# Fitting a nanobody to a bacterial Ig-like domain

The surface this nanobody covers on its target, a bacterial Ig-like domain-containing protein, includes a short helix, strands bearing aromatic side chains, and a neighbouring loop. All structures and changes in binding described here come from computation, not measurement.

Target sequence: MSPPVYTRRLSATEIKAGFIMILKGSLKLFPPPGEKFTLHVKRKEFQVRIHKVSCKCRGPDKPHFHWYLDASEFINLIPSKAKTEVTLFKVKEGVYQLEVLK

Starting nanobody: QVQLVESGGGVVQTGDSLMLSCTVSGHSEYFFLVGWFRQTPRKQREFVAAIFNFGVFTIYGNSVKGRFTVSRDNAKNMVYLRMNSLKPEDTAVYFCAVTGNLDSDPEYSEEYAYWGQGTQVTVSS

Predicted complex (target, then binder):
């Protein structure tokens, strides 16, 4: 049985700004927000964590949250074109891998 | 209900610096991104810079990278555009705008929901 993966087609915003959004439904694939883990990108290692940000972008009565990885240290290892697809998956406890699909 | 007001425009000389301000009235937490654009009568609206309301993330247009700096002051609900080494080509009306859409291209003006009325910057030779 293959492990579950997080797949994301990166927006121009994510690539240009240097972050990767993590959708709420996929948070269970990762350590709890705030907890550091190791991410491998093209044979390099980075210490990362999922950041949580509050938002009322759907109106003042509908607060919600977004989650992201700060990719500023490794975004240059990923193709810069919009809609580049990446996958993130667990290799072992506390260690994850990022792969570029397109 | 959401209003953006630019200020700080004026007439300056080539090589001068100028700082523009954008005040967002209403709930700035509705929007992830404040962008600066500029418009001249002879050219299409051009993306200048953008700053996110989280992290330390900024984006710059190629024509201003290295000369302009965007920053924010959350206590004052203000976003700033510091423009250094100004050139006559920087002469334009400067606008700030906001969007909550993170799945788009931030350089594309059509992605921004609310706009200010603009402030004129004129750079003399």
């Amino acid at each position: 049985m293959s492990p579950p993966v997080y797949t994301r087609r990166l927006s121009a915003t994510e690539i240009k700004a240097g972050f990767i959004m993590i959708l709420k439904g996929s948070l269970k694939l990762f350590p709890p927000p705030g907890e550091k883990f190791t991410l491998h990108v093209k044979r390099k290692e980075f210490q990362v964590r999922i950041h949580k940000v509050s938002c009322k972008c759907r109106g003042p009565d509908k607060p919600h949250f977004h989650w992201y990885l700060d990719a500023s240290e490794f975004i240059n290892l990923i193709p810069s074109k919009a809609k580049t697809e990446v996958t993130l998956f667990k290799v072992k406890e506390g260690v994850y891998q990022l792969e570029v699909l397109k | 209900q959401v209003q953006l007001v630019e200020s700080g425009g004026g007439v300056v000389q080539t090589g001068d610096s100028l700082m523009l301000s954008c005040t967002v009235s209403g709930h700035s937490e509705y929007f992830f991104l404040v962008g600066w654009f500029r418009q001249t009568p002879r050219k299409q609206r051009e993306f200048v810079a953008a700053i996110f309301n989280f992290g330390v993330f900024t984006i710059y247009g190629n024509s201003v990278k290295g000369r302009f700096t965007v920053s924010r002051d959350n206590a004052k609900n203000m976003v700033y555009l510091r423009m250094n080494s100004l050139k006559p080509e920087d002469t334009a009306v400067y606008f700030c705008a906001v969007t909550g859409n993170l799945d788009s291209d931030p350089e594309y003006s059509e992605e921004y929901a609310y706009w200010g009325q603009g402030t004129q910057v004129t750079v003399s030779s």

Numbering is sequential along each chain and follows no antibody scheme. Of the nanobody's binding loops, CDR1 meets the target loop from K56 to P60, CDR2 covers the area around target F19, and CDR3 follows the helix containing target T13 and K16. Every swap is in the binder, and each mutant is compared with its parent, the best design so far.

## The helix and neighbouring strands

The first mutant swaps S to G at position 104 in CDR3, where the serine's backbone hydrogen-bonds to target T13. It is more likely to bind, by the model, and becomes the parent. G104 keeps that bond and adds one between its backbone and that of T13. Lacking a side chain, glycine may let the loop settle closer to the helix.

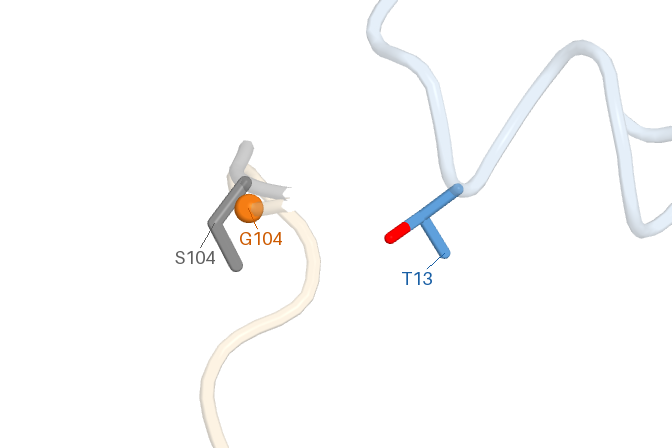
S to G at position 104 beside target T13, with the old side chain gray, the new residue orange and the target blue. These views use one predicted model apiece and draw its polar contacts as dashes; the text follows the consensus of the predictions, so the two can differ.

Next come F to P at position 32 and F to M at position 52. Binder F32 rests against target C55 and H66, and F52 against target T13, A17 and F19. The mutant is about level by the score, so the parent stays. P32 has no lasting contact and M52 reaches only F19, losses that leave the unchanged result unexplained.

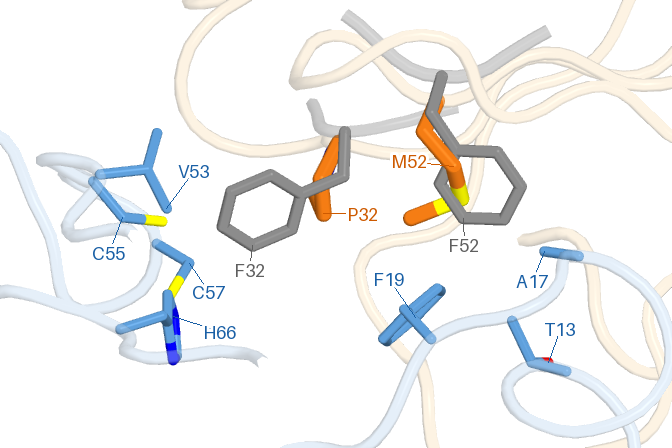
F to M at position 52 and F to P at position 32, near target T13, A17, F19, C55 and H66.

Another mutant combines F to Y at position 32, I to V at position 59 and N to H at position 101. Binder F32 contacts target C55 and H66, I59 lies against target K16 and A17, and N101 grazes target T13. A weaker binder is expected, and the swaps are dropped. Y32 adds a hydrogen bond to H66, V59 keeps its partners and H101 finds none. Elsewhere, binder D103 loses its salt bridge to target R8, which may outweigh the new bond.

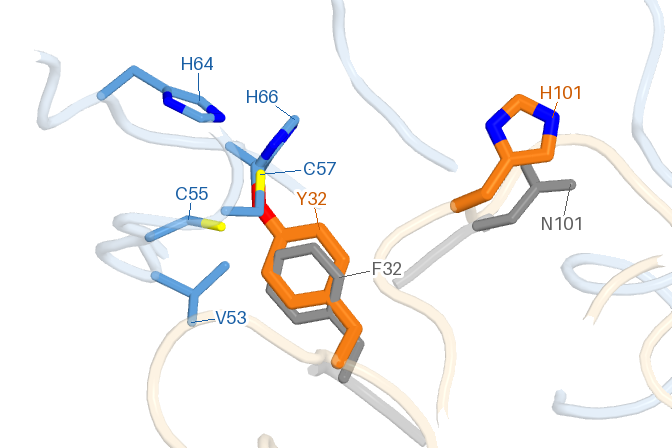
F to Y at position 32 and N to H at position 101, with target C55, C57 and H66.

## CDR2 and the patch around target F19

F to D at position 52 is paired with F to L at position 54. Both rings touch target F19, and binder F54 also meets target V53 and Y68. By the model, this mutant is far less likely to bind, and it is discarded. No reliable arrangement of the complex emerges. Burying a charge on a largely nonpolar patch is a plausible cause, though the smaller leucine may contribute.

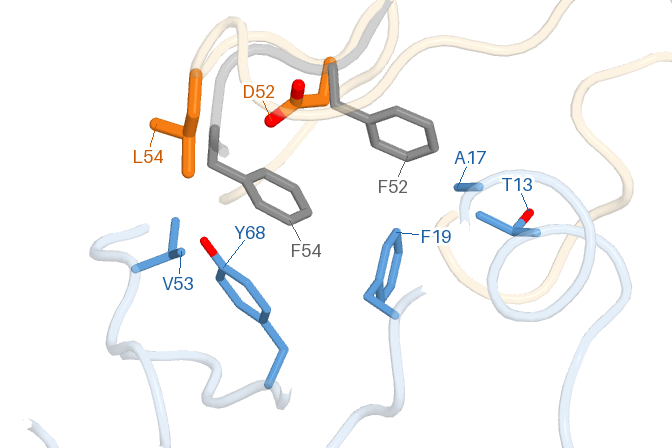
F to L at position 54 and F to D at position 52, overlaid on the parent's pose near target F19, V53 and Y68.

F to L at position 57 replaces a ring that spans target A17, G18, F19, Y68 and D70. The result is far inferior by the score, so F57 stays. Leucine reaches only F19 and Y68. Despite some new packing elsewhere, binder F54, L102 and D103 lose contact with target F19, M21 and R8, respectively. The broad, flat ring probably helps seat the wider interface.

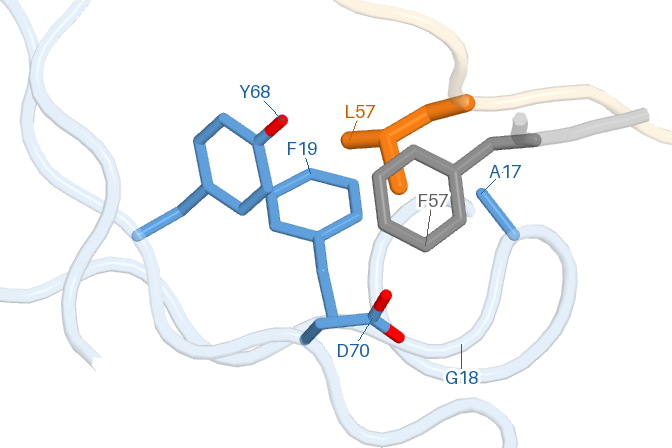
F to L at position 57, with target A17, G18, F19, Y68 and D70.

## Along the target helix

In CDR3, D to G at position 105 changes a residue that touches target A12 and forms a salt bridge with target K16. This mutant is expected to be a much weaker binder and is set aside. The model cannot place it with confidence. Losing the charge pair, loosening the loop, or both could be responsible.

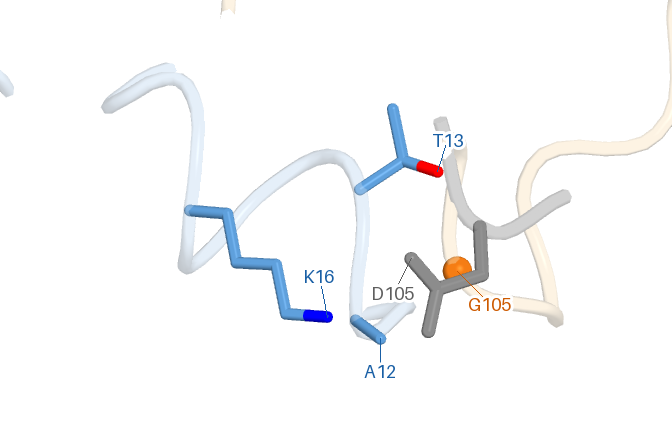
D to G at position 105, with target A12, T13 and K16.

G to L at position 104 and D to S at position 105 together alter the residues bonded to target T13 and K16. Binding is far less likely, by the model, and the parent stands. There is no trustworthy structure to inspect. Serine, like glycine, cannot form the salt bridge, and leucine may resist the backbone shape adopted at position 104.

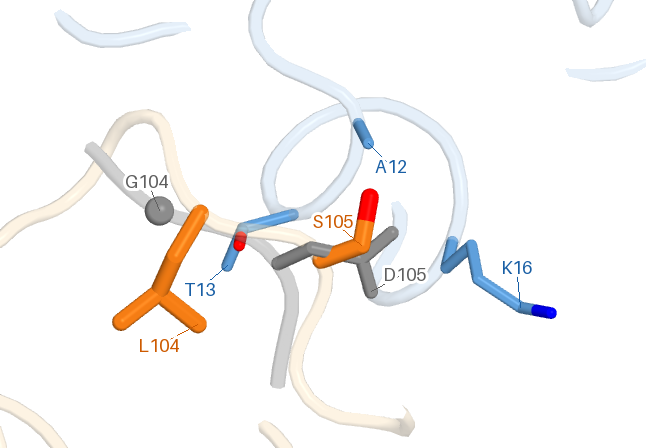
G to L at position 104 and D to S at position 105, with target A12, T13 and K16.

F to Y at position 52 adds a hydroxyl to the ring lying against target T13, A17 and F19. By the score, the mutant is far inferior, and F52 is retained. Its placement on the target is uncertain. Since the mutant carrying methionine here holds level, the site may accept some nonpolar substitutes while disfavoring a polar tip.

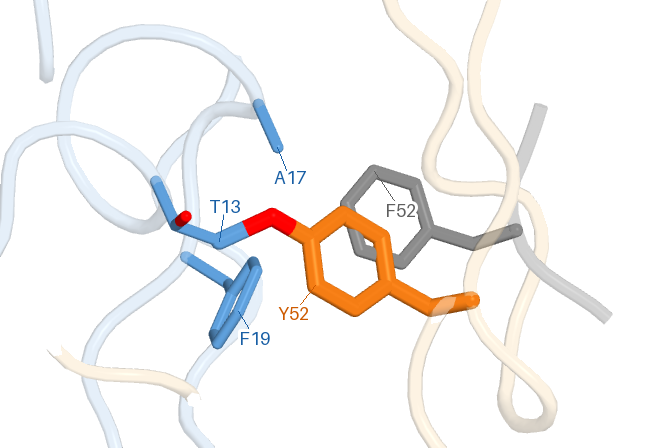
F to Y at position 52, with target T13, A17 and F19.

## Across the strands and helix

The next mutant carries F to L at position 32, facing target C55 and H66, and P to A at position 106, against target T13. It is expected to be a stronger binder, and both swaps join G104 in the parent. L32 keeps the ring's partners. A106 still touches T13 and adds a backbone hydrogen bond to it, while binder G104 gains one to the backbone of target A12. Binder D103 also comes near the like-charged target E14. Alanine has the backbone NH that proline lacks, which may explain the gain, but neither swap is tested alone.

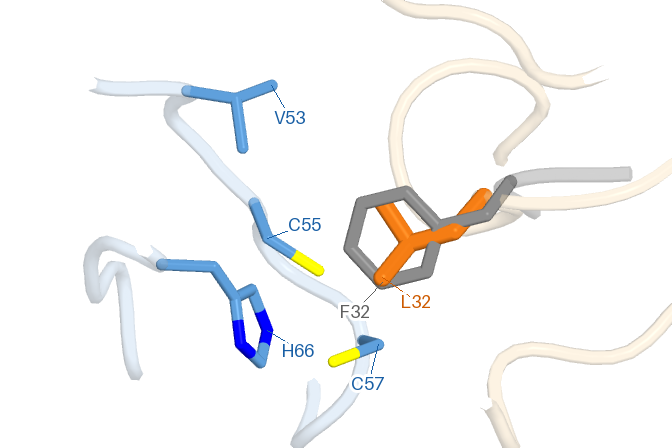
F to L at position 32, with target V53, C55, C57 and H66.

L to P at position 102 changes a residue whose backbone bonds to target S11 and whose side chain nestles against target F19 and M21. The model makes this mutant much less likely to bind, so L102 remains. P102 touches only target H66, and binder G104 loses its bonds to the backbone of target A12 and T13. Proline's rigid ring probably distorts this stretch of CDR3.

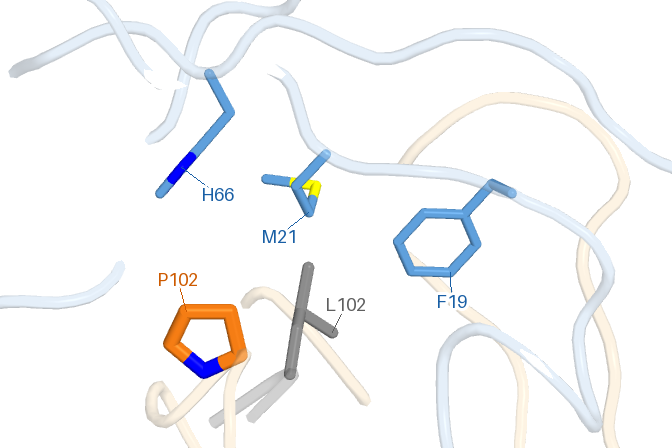
L to P at position 102, with target F19, M21 and H66.

A CDR2 mutant joins F to W at position 52, F to W at position 54 and I to T at position 59. The phenylalanines flank target F19, and the isoleucine meets target K16 and A17. A far weaker binder is expected, and no swap is kept. The model finds no convincing fit. Tryptophans may crowd the patch, and threonine offers less nonpolar surface.

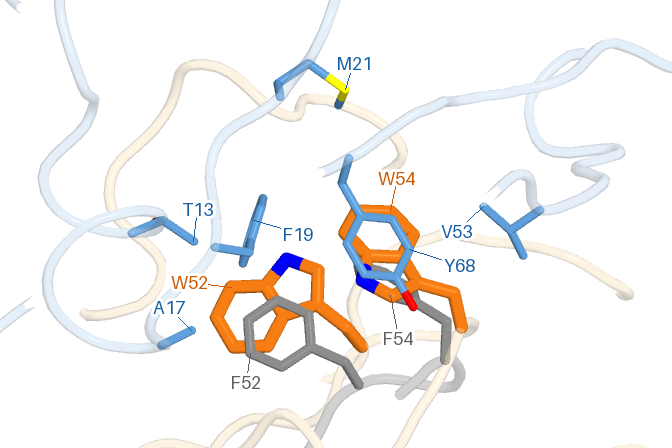
F to W at positions 52 and 54, near target T13, F19, M21 and Y68.

## The target loop and the helix-side contacts

Y to S at position 30 removes a CDR1 ring lying along target K56, C57 and G59. The mutant is about as likely to bind, by the model, and the parent keeps Y30. S30 only brushes K56, but binder E29 now packs against that lysine and forms a salt bridge with it, perhaps offsetting the loss.

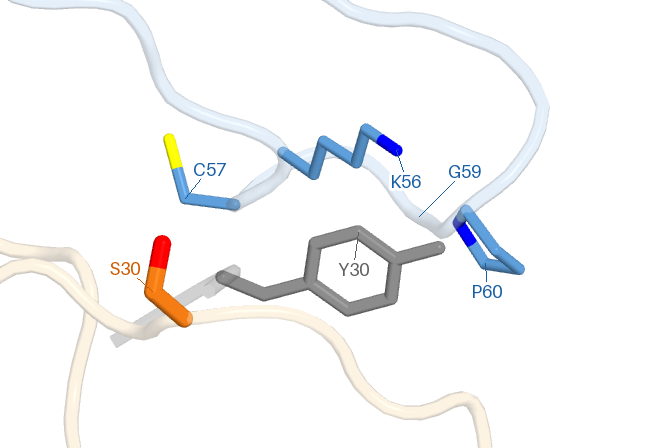
Y to S at position 30, with target K56, C57, G59 and P60.

F to Y at position 57 comes with E to K at position 107. Binder F57 covers the patch around target G18 and F19, while E107 forms a salt bridge with target K16. The pair is far inferior by the score and is dropped. No dependable pose results. The new lysine could repel K16, and the hydroxyl could be awkward to bury.

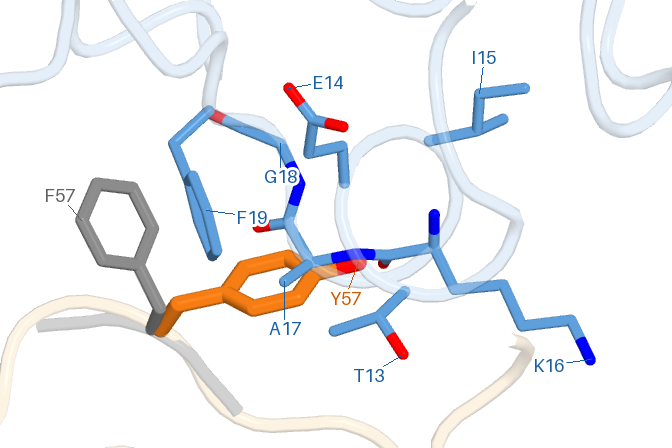
F to Y at position 57, overlaid on the parent's pose near target K16, A17, G18 and F19.

Another combination is Y to E at position 30, L to Y at position 32 and F to T at position 57. The old residues touch the target's K56 loop, its C55 and H66, and its F19 patch, respectively. This mutant is expected to bind much more weakly and is not kept. Its contacts cannot be assigned reliably. Losing the F57 ring is a reasonable suspect, given the leucine result there.

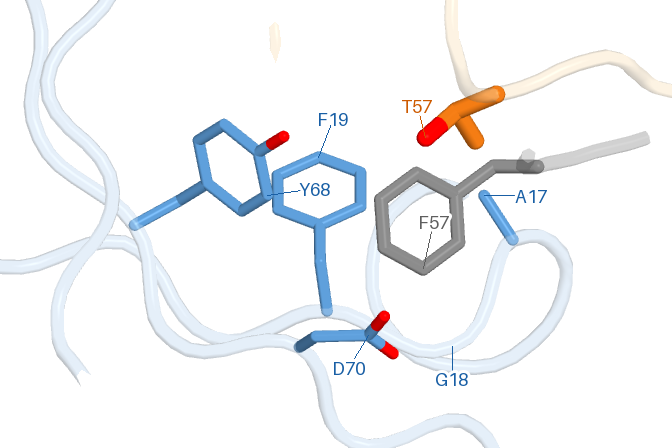
F to T at position 57, with target A17, G18, F19, Y68 and D70.

Y to S at position 30 returns alongside E to H at position 29 and G to S at position 100. In the parent, Y30 lies along the target loop, E29 skims target C55 and K56, and G100 has no stable partner. The mutant is superior by the score and becomes the parent. S30 now makes backbone-to-backbone hydrogen bonds with target K56 and C57. Binder H29 meets target G59, binder S100 and F31 touch C57, and binder S28 reaches target P60. Binder D103 also leaves the vicinity of target E14. CDR1 appears to resettle, and since S30 alone brings no gain, one or both accompanying swaps probably matter.

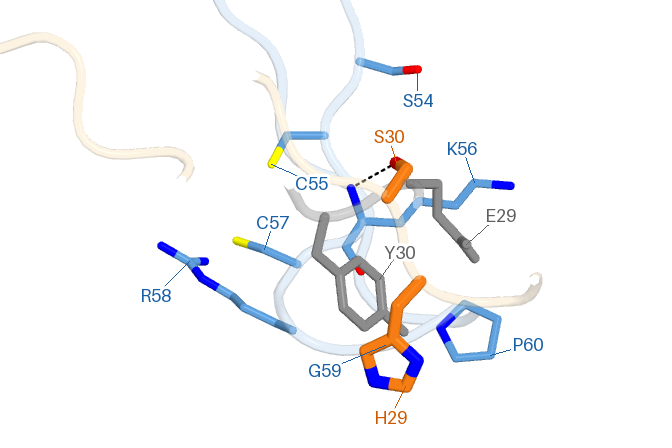
Y to S at position 30 and E to H at position 29, along target S54 to P60.

A further mutant has F to R at position 31, T to I at position 58 and E to Q at position 107. Binder F31 rests on target C57, T58 lightly touches target K16 and A17, and E107 pairs with K16. It is far less likely to bind, by the model, so the parent stands. The complex has no well-defined pose. Glutamine gives up the salt bridge and arginine puts charge into a nonpolar contact, either of which could be costly.

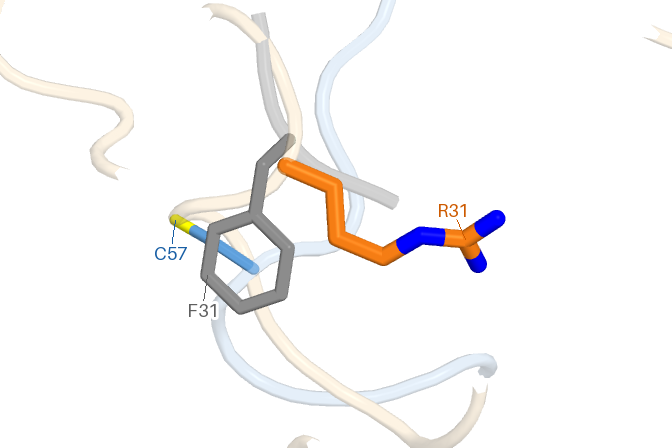
F to R at position 31, overlaid on the parent's pose beside target C57.

## The whole interface

The best design carries H29, S30, L32, S100, G104 and A106. It is expected to be a far stronger binder than the starting nanobody, and its interface is predicted with confidence.

Final sequence: QVQLVESGGGVVQTGDSLMLSCTVSGHSHSFLLVGWFRQTPRKQREFVAAIFNFGVFTIYGNSVKGRFTVSRDNAKNMVYLRMNSLKPEDTAVYFCAVTSNLDGDAEYSEEYAYWGQGTQVTVSS

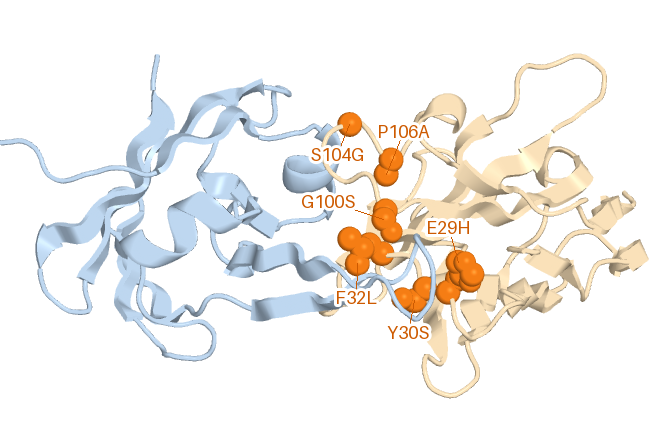
The final complex, with the target pale blue, the binder pale orange and the side chains that differ from the start as orange spheres.

The predictions favor a nonpolar core around target F19, formed by binder F52, F54, F57 and L102. Tyrosine at 52, leucine at 57 and proline at 102 are each costly alone. The case for F54 rests on its contacts and on combined swaps.

Along the target helix, they favor small residues with an available backbone, binder G104 and A106. They also favor acidic side chains, with binder D105 and E107 facing target K16 and binder D103 facing target R8, although only D105 is tested alone.

CDR1 allows more variety, and neither position 30 nor 32 needs a ring. The preferred combination sets binder H29, S30 and F31, together with S100 from CDR3, against the target loop, with binder L32 beside target H66. Overall, the predictions favor adding backbone hydrogen bonds around an intact core, while avoiding polar or oversized replacements for the CDR2 rings and the loss of negative charge beside target K16.